# Shaping a nanobody against molybdenum cofactor guanylyltransferase

A tryptophan sits on a helix of the Marinomonas molybdenum cofactor guanylyltransferase, among leucines, small polar residues and a few glutamates. This surface is the target for a nanobody, which reaches it with three loops, CDR1 to CDR3. All structures and binding effects described here are computed predictions, not experimental findings.

Target sequence: MACSFSGVVLAGGRAQRMDGVEKGLMLYQGKPMIARVAQAMEGLTKSIVLNVNRQFRDYQELGYPLLHDADEYAERGPLSGLWSALSQASCGHLLVAPCDTPNISSAAFAALLEASQSRPEQIHCLASASGIHPLHAIIPVESALLCLTNRLAESSQNSVLGFYRQHGFAELLWHHEDELLNVNYHDQLTRS

Starting nanobody: QLQLVETGGGLVKPGGSLRLSCVVSGFTVLVYPMAWVRQAPGKELEWVSSILALDGNTYYEDSVKGRFTISTDNAKNTLYLQMSSLKPEDTAVYYCARRGYILDGGKPQFLHWGQGTQVTVSS

A model of the two together, with the target as the first chain:
């Protein structure tokens, strides 16, 4: 691998859609939420892709490459997006975030990258007073893809934490709860 | 340095057989989805076959089912395509690639391409 880090923002699951509207495209302080999350990754990773499964034309206008879920292991919740992103990763480690935390900071991502450099064999994900945030993570690509493929082939379990426990992971404390706030605005979902 | 090197192409009569090989360096064929694709003269790229060696699953385009077999030798980090019952319409340059799911301009793409190897089926 010629580079250490690539990035993905996850927006492909049912939890990333409300009333037929893609959460990632909802505006937060004047900008689509997925674009704010991707912007926080800029300068930290070699590349950034958006994992989306609908409204491709609207997402294309944001200027990032799009990644759809692979047919392999489809409909496995967040694990489908993770498998697809790991299978396509261009660097040795993959930085992951969900599209609905528009306040996430570059500092939070930089801390994950630093934890990975210190213990590169482990998955690292953010944890705060509100609990573990498994989708804010840095993942070693080849070992995680090996582990996840075996788990998906042998089990119907769709738990991200279950996958992490099987692989080996560490929690990185991030006390800035405002950065980890999931944003859902019902009155914003009726735009056409 | 990532490299995929295809070999094994050539001229063969209809009904004949060839085995294509793709030696991979820089990543492990065991864990990544791999594919063979082909391009006939004047035509668009066509997916032929895919394999995920780790779970053992193989996939084939309808026109090659029963005639082509994709496989890997994981110790040699090598992908194969065994082609049998070859037809003139199988004439193409065959490429080894990582199977891609990234959309560029709204079309699926394949990651990391080899140089290709020519297969010509002619009487």
């Amino acid at each position: 691998m010629a580079c250490s880090f690539s990035g993905v923002v996850l927006a492909g699951g049912r939890a990333q859609r409300m009333d037929g509207v893609e959460k990632g495209l909802m505006l937060y302080q004047g900008k689509p939420m997925i674009a704010r999350v991707a912007q926080a990754m800029e300068g930290l990773t070699k590349s950034i892709v958006l994992n989306v499964n609908r409204q491709f034309r609207d997402y294309q206008e944001l200027g990032y490459p799009l990644l759809h879920d692979a047919d392999e292991y489809a409909e496995r919740g967040p694990l489908s997006g993770l498998w697809s992103a790991l299978s396509q990763a261009s660097c040795g480690h993959l930085l992951v975030a969900p599209c609905d935390t528009p306040n996430i900071s570059s500092a939070a991502f930089a801390a994950l990258l630093e934890a990975s450099q210190s213990r590169p064999e482990q998955i690292h994900c953010l944890a705060s007073a509100s609990g573990i945030h498994p989708l804010h993570a840095i993942i070693p690509v080849e070992s995680a893809l090996l582990c996840l493929t075996n788990r998906l082939a042998e089990s119907s379990q769709n738990s991200v934490l279950g996958f992490y426990r099987q692989h080996g992971f560490a929690e990185l404390l991030w006390h800035h709860e405002d950065e980890l706030l999931n944003v859902n605005y019902h009155d914003q979902l009726t735009r056409s | 340095q990532l490299q995929l090197v295809e070999t094994g192409g050539g001229l063969v009569k209809p009904g004949g057989s060839l085995r294509l090989s793709c030696v991979v360096s820089g990543f492990t064929v065991l864990v990544y989805p791999m594919a063979w694709v082909r391009q006939a003269p004047g035509k668009e790229l066509e997916w032929v076959s895919s394999i995920l060696a780790l779970d053992g699953n193989t996939y084939y385009e309808d026109s090659v089912k029963g005639r082509f077999t994709i496989s890997t030798d994981n110790a040699k980090n090598t992908l194969y395509l065994q082609m049998s019952s070859l037809k003139p319409e199988d004439t193409a340059v065959y490429y080894c690639a990582r199977r891609g799911y990234i959309l560029d301009g709204g079309k699926p793409q394949f990651l990391h391409w080899g140089q290709g190897t020519q297969v010509t089926v002619s009487s």

Numbering runs sequentially along each chain and follows no antibody scheme. Each candidate makes two changes to the baseline, the best design so far, so its outcome belongs to the pair.

## T28L and Y32W

In CDR1, Thr28 hydrogen-bonds to target Glu142, while Tyr32 lies against target Ser87, Val141, Glu142 and Leu145. With T28L and Y32W in place, the nanobody is predicted to bind far worse. It has no reliable placement on the target. Leucine cannot make threonine's side-chain hydrogen bond, and tryptophan may be too large.

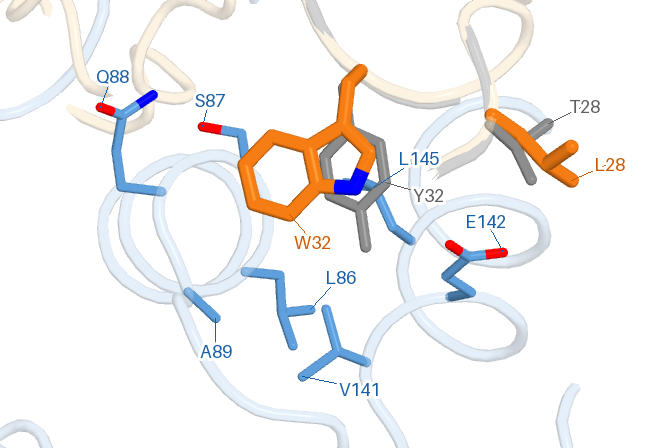
Y32W and T28L laid onto the earlier pose, with old side chains gray, new ones orange and target residues, including Ser87, Glu142 and Leu145, blue. Only one of the repeated predictions is pictured each time, with dashes for its possible hydrogen bonds; some don't hold up in repeat predictions, and the text doesn't count them.

## V31K and L103H

Binder Val31 touches target Leu145 and Leu146. In CDR3, Leu103 rests on target Phe56 and His68 and pairs its backbone with Leu66. The predicted outcome of V31K and L103H is a steep decline in binding. No dependable complex emerges, perhaps because both changes bring polar groups into largely hydrophobic contacts.

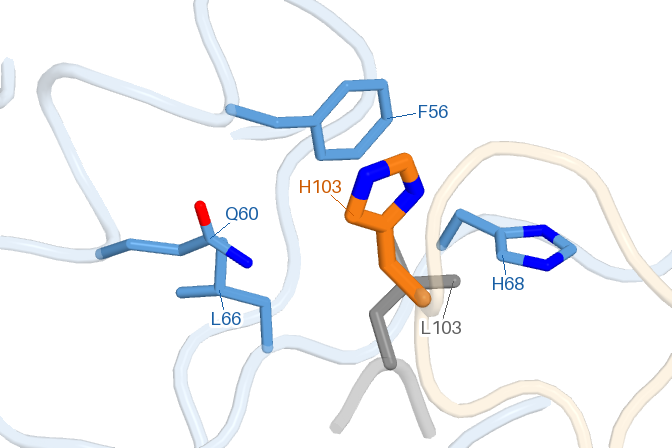
L103H beside target Phe56, Leu66 and His68.

## D55L and L111A

Asp55 in CDR2 hydrogen-bonds to target Tyr73, and Leu111 in CDR3 touches target Gln88. If D55L and L111A are made, the nanobody is expected to bind better, and both enter the baseline.

Leu55 now lies against target Thr149 and Ala153, whose methyl groups plausibly suit a nonpolar neighbor. Ala111 makes no lasting contact. Elsewhere, binder Thr28 and His112 gain packing with target Glu142 and Ser90, respectively, while binder Leu52 loosens from target Trp83.

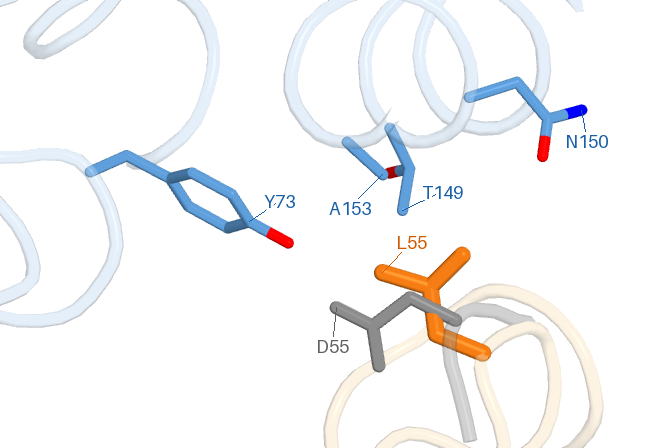
D55L with target Tyr73, Thr149 and Ala153.

## V31L and L54Y

In this baseline, binder Val31 touches target Glu142 and Leu146, and binder Leu54 touches target Leu146 and Thr149. In silico, affinity falls far below the baseline with V31L and L54Y. The candidate's placement is uncertain. Both side chains grow, which suggests crowding against the target helix.

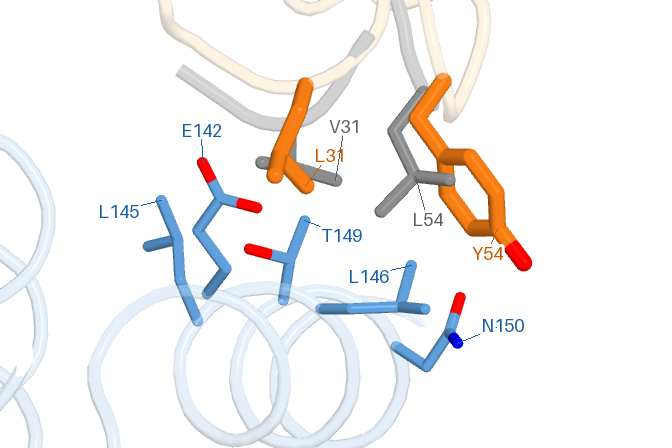
L54Y and V31L near target Glu142, Leu146 and Thr149.

## Y32R and L55S

These changes replace the binder's ring beside target Val141 and Leu145, and its leucine on target Thr149 and Ala153. Predicted binding deteriorates sharply. No trustworthy contacts can be read, but arginine may put charge in a partly nonpolar space, and serine offers little hydrophobic surface.

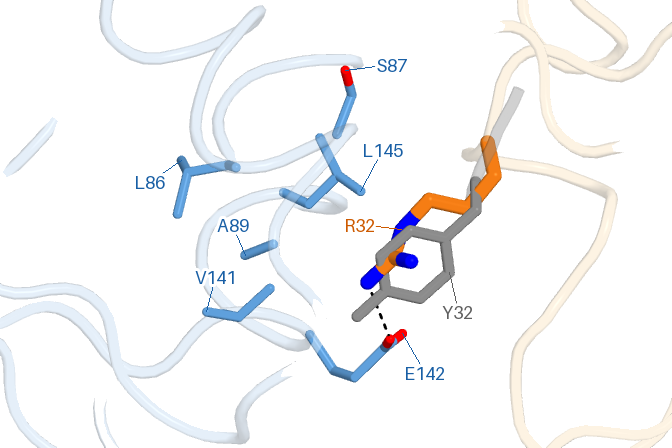
Y32R among target Ser87, Val141, Glu142 and Leu145.

## L52W and H112Y

Binder Leu52 only grazes target Tyr73, Trp83 and Thr149, while binder His112 rests on target Ser90. With L52W and H112Y in place, the nanobody is expected to bind much worse. It finds no convincing position. A loose contact need not mean spare room, and either larger ring may be hard to accommodate.

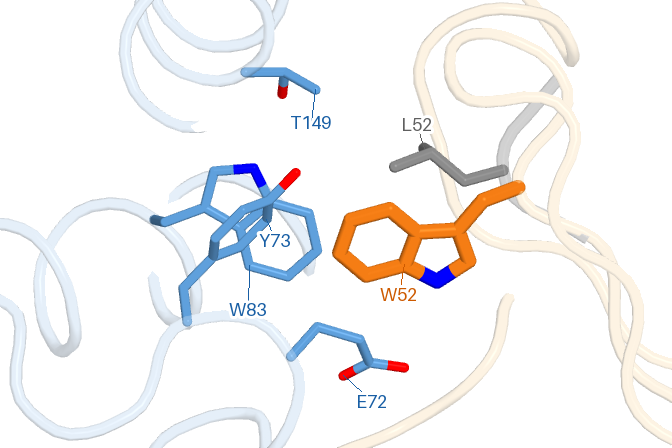
L52W near target Tyr73, Trp83 and Thr149.

## P33L and L55F

Pro33 in CDR1 sits against target Trp83 and Ser87, and binder Leu55 covers target Thr149 and Ala153. The computed result of P33L and L55F is a large loss of binding. The bound arrangement is unresolved. Losing proline may loosen CDR1, or the rigid phenylalanine ring may fit the helix poorly.

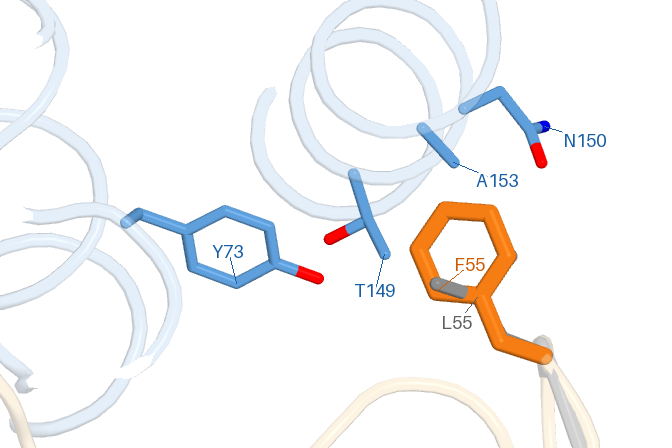
L55F laid onto the earlier pose, with target Tyr73, Thr149 and Ala153.

## Y32L and R98Q

Binder Tyr32 spans target Ser87 and the helix carrying Leu145. Arg98 in CDR3 hydrogen-bonds to the target backbone at Ser87 and Ala89. If Y32L and R98Q are made, the nanobody is predicted to bind worse.

Leu32 merely brushes target Ser87 and Leu145, and Gln98 keeps only the bond to Ser87. Binder Thr28 and Val31 lose hold of target Glu142, although binder Leu52 and Leu54 gain contacts with target Glu72 and Asn150, respectively. Both replacements seem too short to do all that their predecessors do.

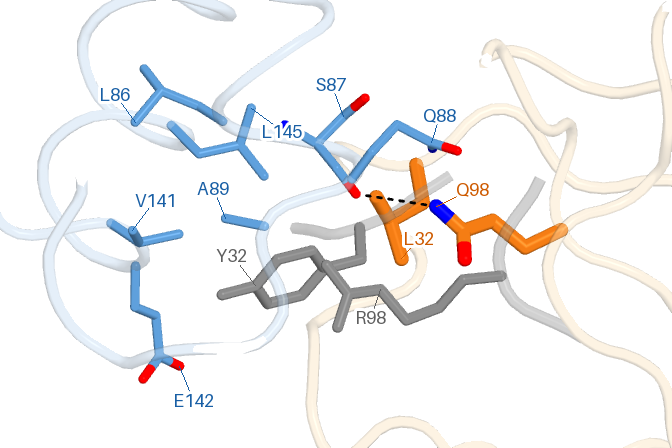
Y32L and R98Q with target Ser87, Ala89, Glu142 and Leu145.

## L52H and G100S

Binder Leu52 lightly contacts target Tyr73, Trp83 and Thr149, and Gly100 in CDR3 just reaches target Gln88. With L52H and G100S, modelled affinity drops steeply relative to the baseline.

His52 keeps the same faint contacts, Ser100 hydrogen-bonds to Gln88, and binder Leu103 gains packing with target Leu66. However, binder Tyr32, Pro33 and Leu55 lose packing with target Glu142, Ser87 and Ala153, respectively. The gains apparently cannot repay a poorer fit elsewhere.

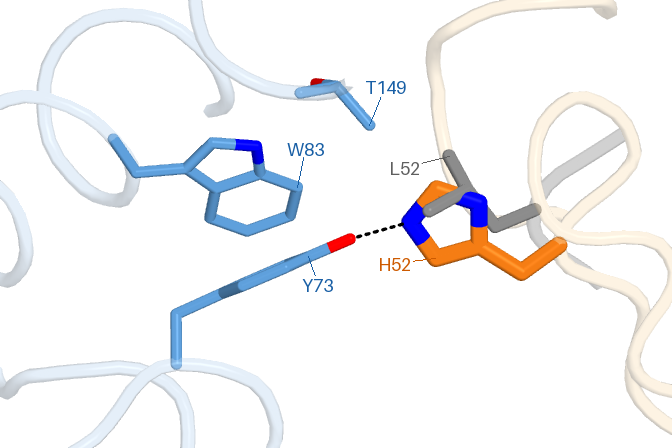
L52H beside target Tyr73, Trp83 and Thr149.

## Y32A and Y101T

Binder Tyr101 hydrogen-bonds through its backbone to target His68 and touches His68, Ala70, Trp83 and Gln88. Binder Tyr32 still lies between target Ser87 and Leu145. Under Y32A and Y101T, predicted binding deteriorates greatly. No credible complex remains, probably because removing both rings strips away much packing surface.

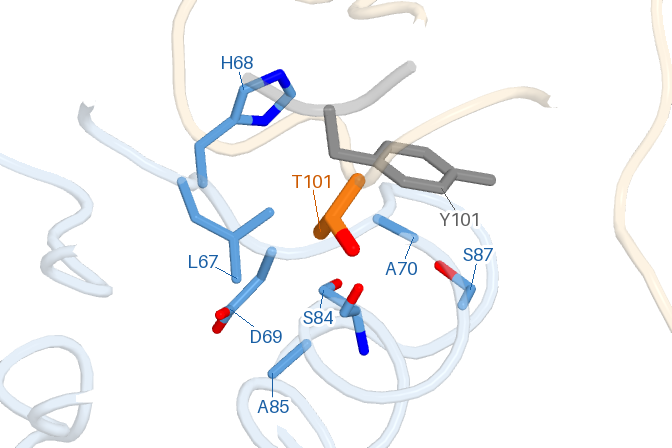
Y101T laid onto the earlier pose, near target His68, Ala70 and Ser87.

## Y32F and D104I

Binder Tyr32 contacts target Ser87, Val141, Glu142 and Leu145, whereas Asp104 in CDR3 skims target Gln60. With Y32F and D104I in place, the nanobody is predicted to bind better, and both changes are carried forward.

Phe32 keeps the same partners, so the hydroxyl appears dispensable. Ile104 has no persistent contact in this candidate. The contacts alone do not explain the gain.

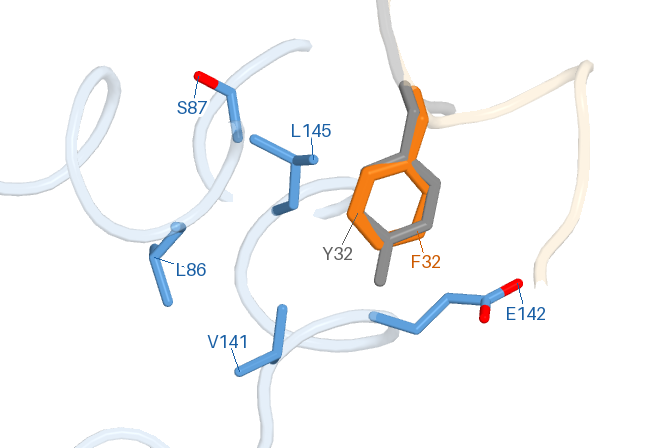
Y32F among target Ser87, Val141, Glu142 and Leu145.

## V31I and G105D

Binder Val31 now touches target Glu142, Leu145 and Leu146, and Gly105 in CDR3 grazes target Gln60. The predicted outcome of V31I and G105D is essentially unchanged binding, so the baseline stays.

Ile31 keeps both leucine contacts, and Asp105 remains marginal. Binder Leu52 and Ile102 gain packing with target Trp83 and Gln88, respectively, while binder Thr28 and Arg99 lose hydrogen bonds to Glu142 and Gln88. These shifts may cancel.

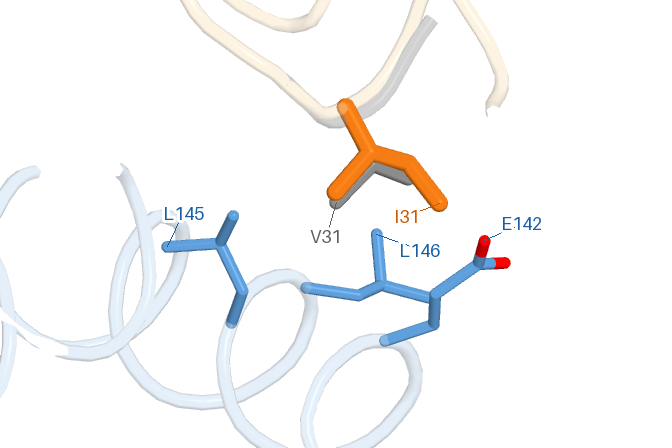
V31I against target Glu142, Leu145 and Leu146.

## G100K and Y101V

Binder Gly100 brushes target Gln88, and binder Tyr101 now rests on target His68. If G100K and Y101V are made, binding is expected to be far worse.

Lys100 hardly engages Gln88, Val101 touches Gln88 instead of His68, and binder Arg98 loses its bond to target Ser87. This stretch of CDR3 may depend on glycine's flexibility, the tyrosine ring, or both.

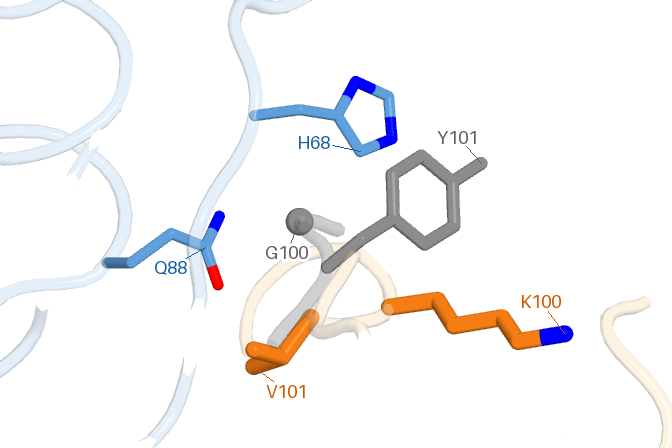
Y101V and G100K with target His68 and Gln88.

## L54Q and G106L

Binder Leu54 lies on target Leu146 and Thr149, and the backbone of Gly106 in CDR3 hydrogen-bonds to target Gln60. In silico, L54Q and G106L improve affinity, and this candidate becomes the baseline.

Gln54 retains the packing and adds hydrogen bonds to target Asn150 and the Leu146 backbone. Leu106 trades the backbone bond for contact with target Phe56, Arg57 and Gln60. Either the slender amide's bonds or the added nonpolar surface could account for the gain.

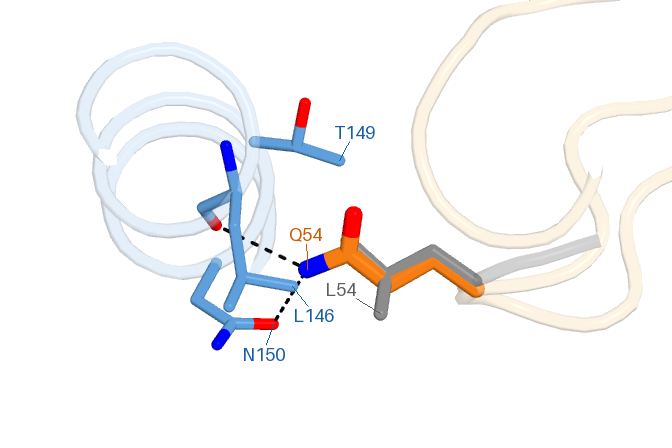
L54Q beside target Leu146, Thr149 and Asn150.

## R99K and P108R

In CDR3, Arg99 now forms a salt bridge with target Glu72, while Pro108 has no stable target partner. With R99K and P108R, predicted binding improves, and both changes are kept.

Lys99 preserves the salt bridge, lies against Glu72 and hydrogen-bonds through its backbone to target Gln88. Binder His112 gains a bond to the Gln88 backbone. Lysine may fit this space more comfortably, though Arg108, also without a stable partner, could act indirectly.

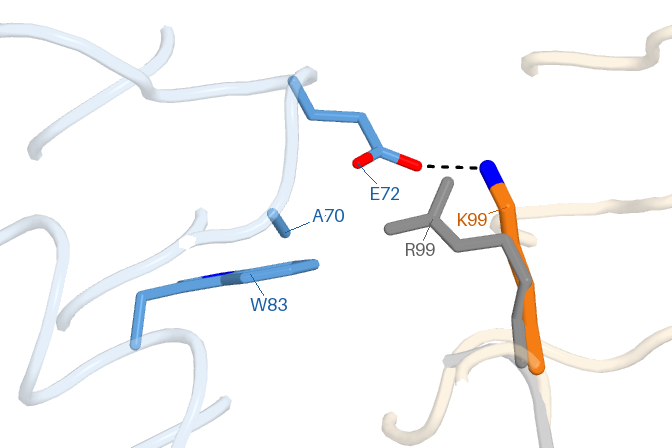
R99K near target Ala70, Glu72 and Trp83.

## The resulting design

The best design carries Y32F, L54Q, D55L, R99K, D104I, G106L, P108R and L111A. It is predicted to bind far better than the start, with a confidently modelled interface.

Final nanobody: QLQLVETGGGLVKPGGSLRLSCVVSGFTVLVFPMAWVRQAPGKELEWVSSILAQLGNTYYEDSVKGRFTISTDNAKNTLYLQMSSLKPEDTAVYYCARKGYILIGLKRQFAHWGQGTQVTVSS

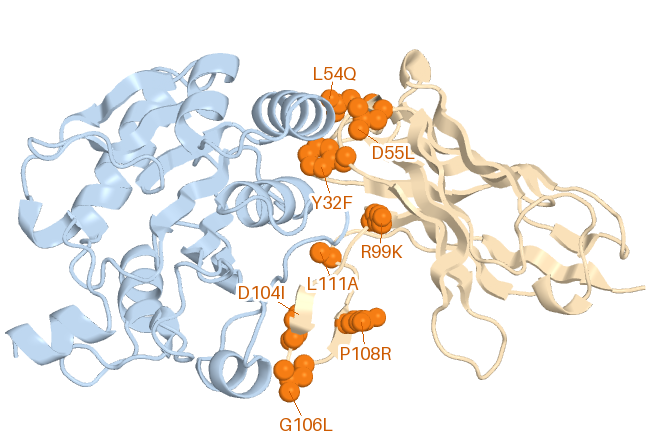
The final complex, with the target pale blue, the binder pale orange and side chains that differ from the start as orange spheres.

## What the target wants

In CDR1, the predictions favor a six-membered aromatic ring at 32, between target Ser87 and Leu145. Around it, they favor keeping Thr28 bonded to target Glu142, a beta-branched hydrophobic residue at 31, and Pro33 against target Trp83. In CDR2, they favor glutamine at 54 and leucine at 55 along the target helix from Leu146 to Ala153.

In CDR3, the favored design holds the target backbone at Ser87 and Ala89 with Arg98, pairs Lys99 with target Glu72, and sets His112 against target Ser90. Its leucines at 103 and 106 cover target Phe56.

Although paired changes leave individual blame uncertain, the predictions argue against tryptophan or nonaromatic residues at binder position 32, lysine or leucine at 31, rings at 52, 54 or 55, and replacing Gly100 or Tyr101.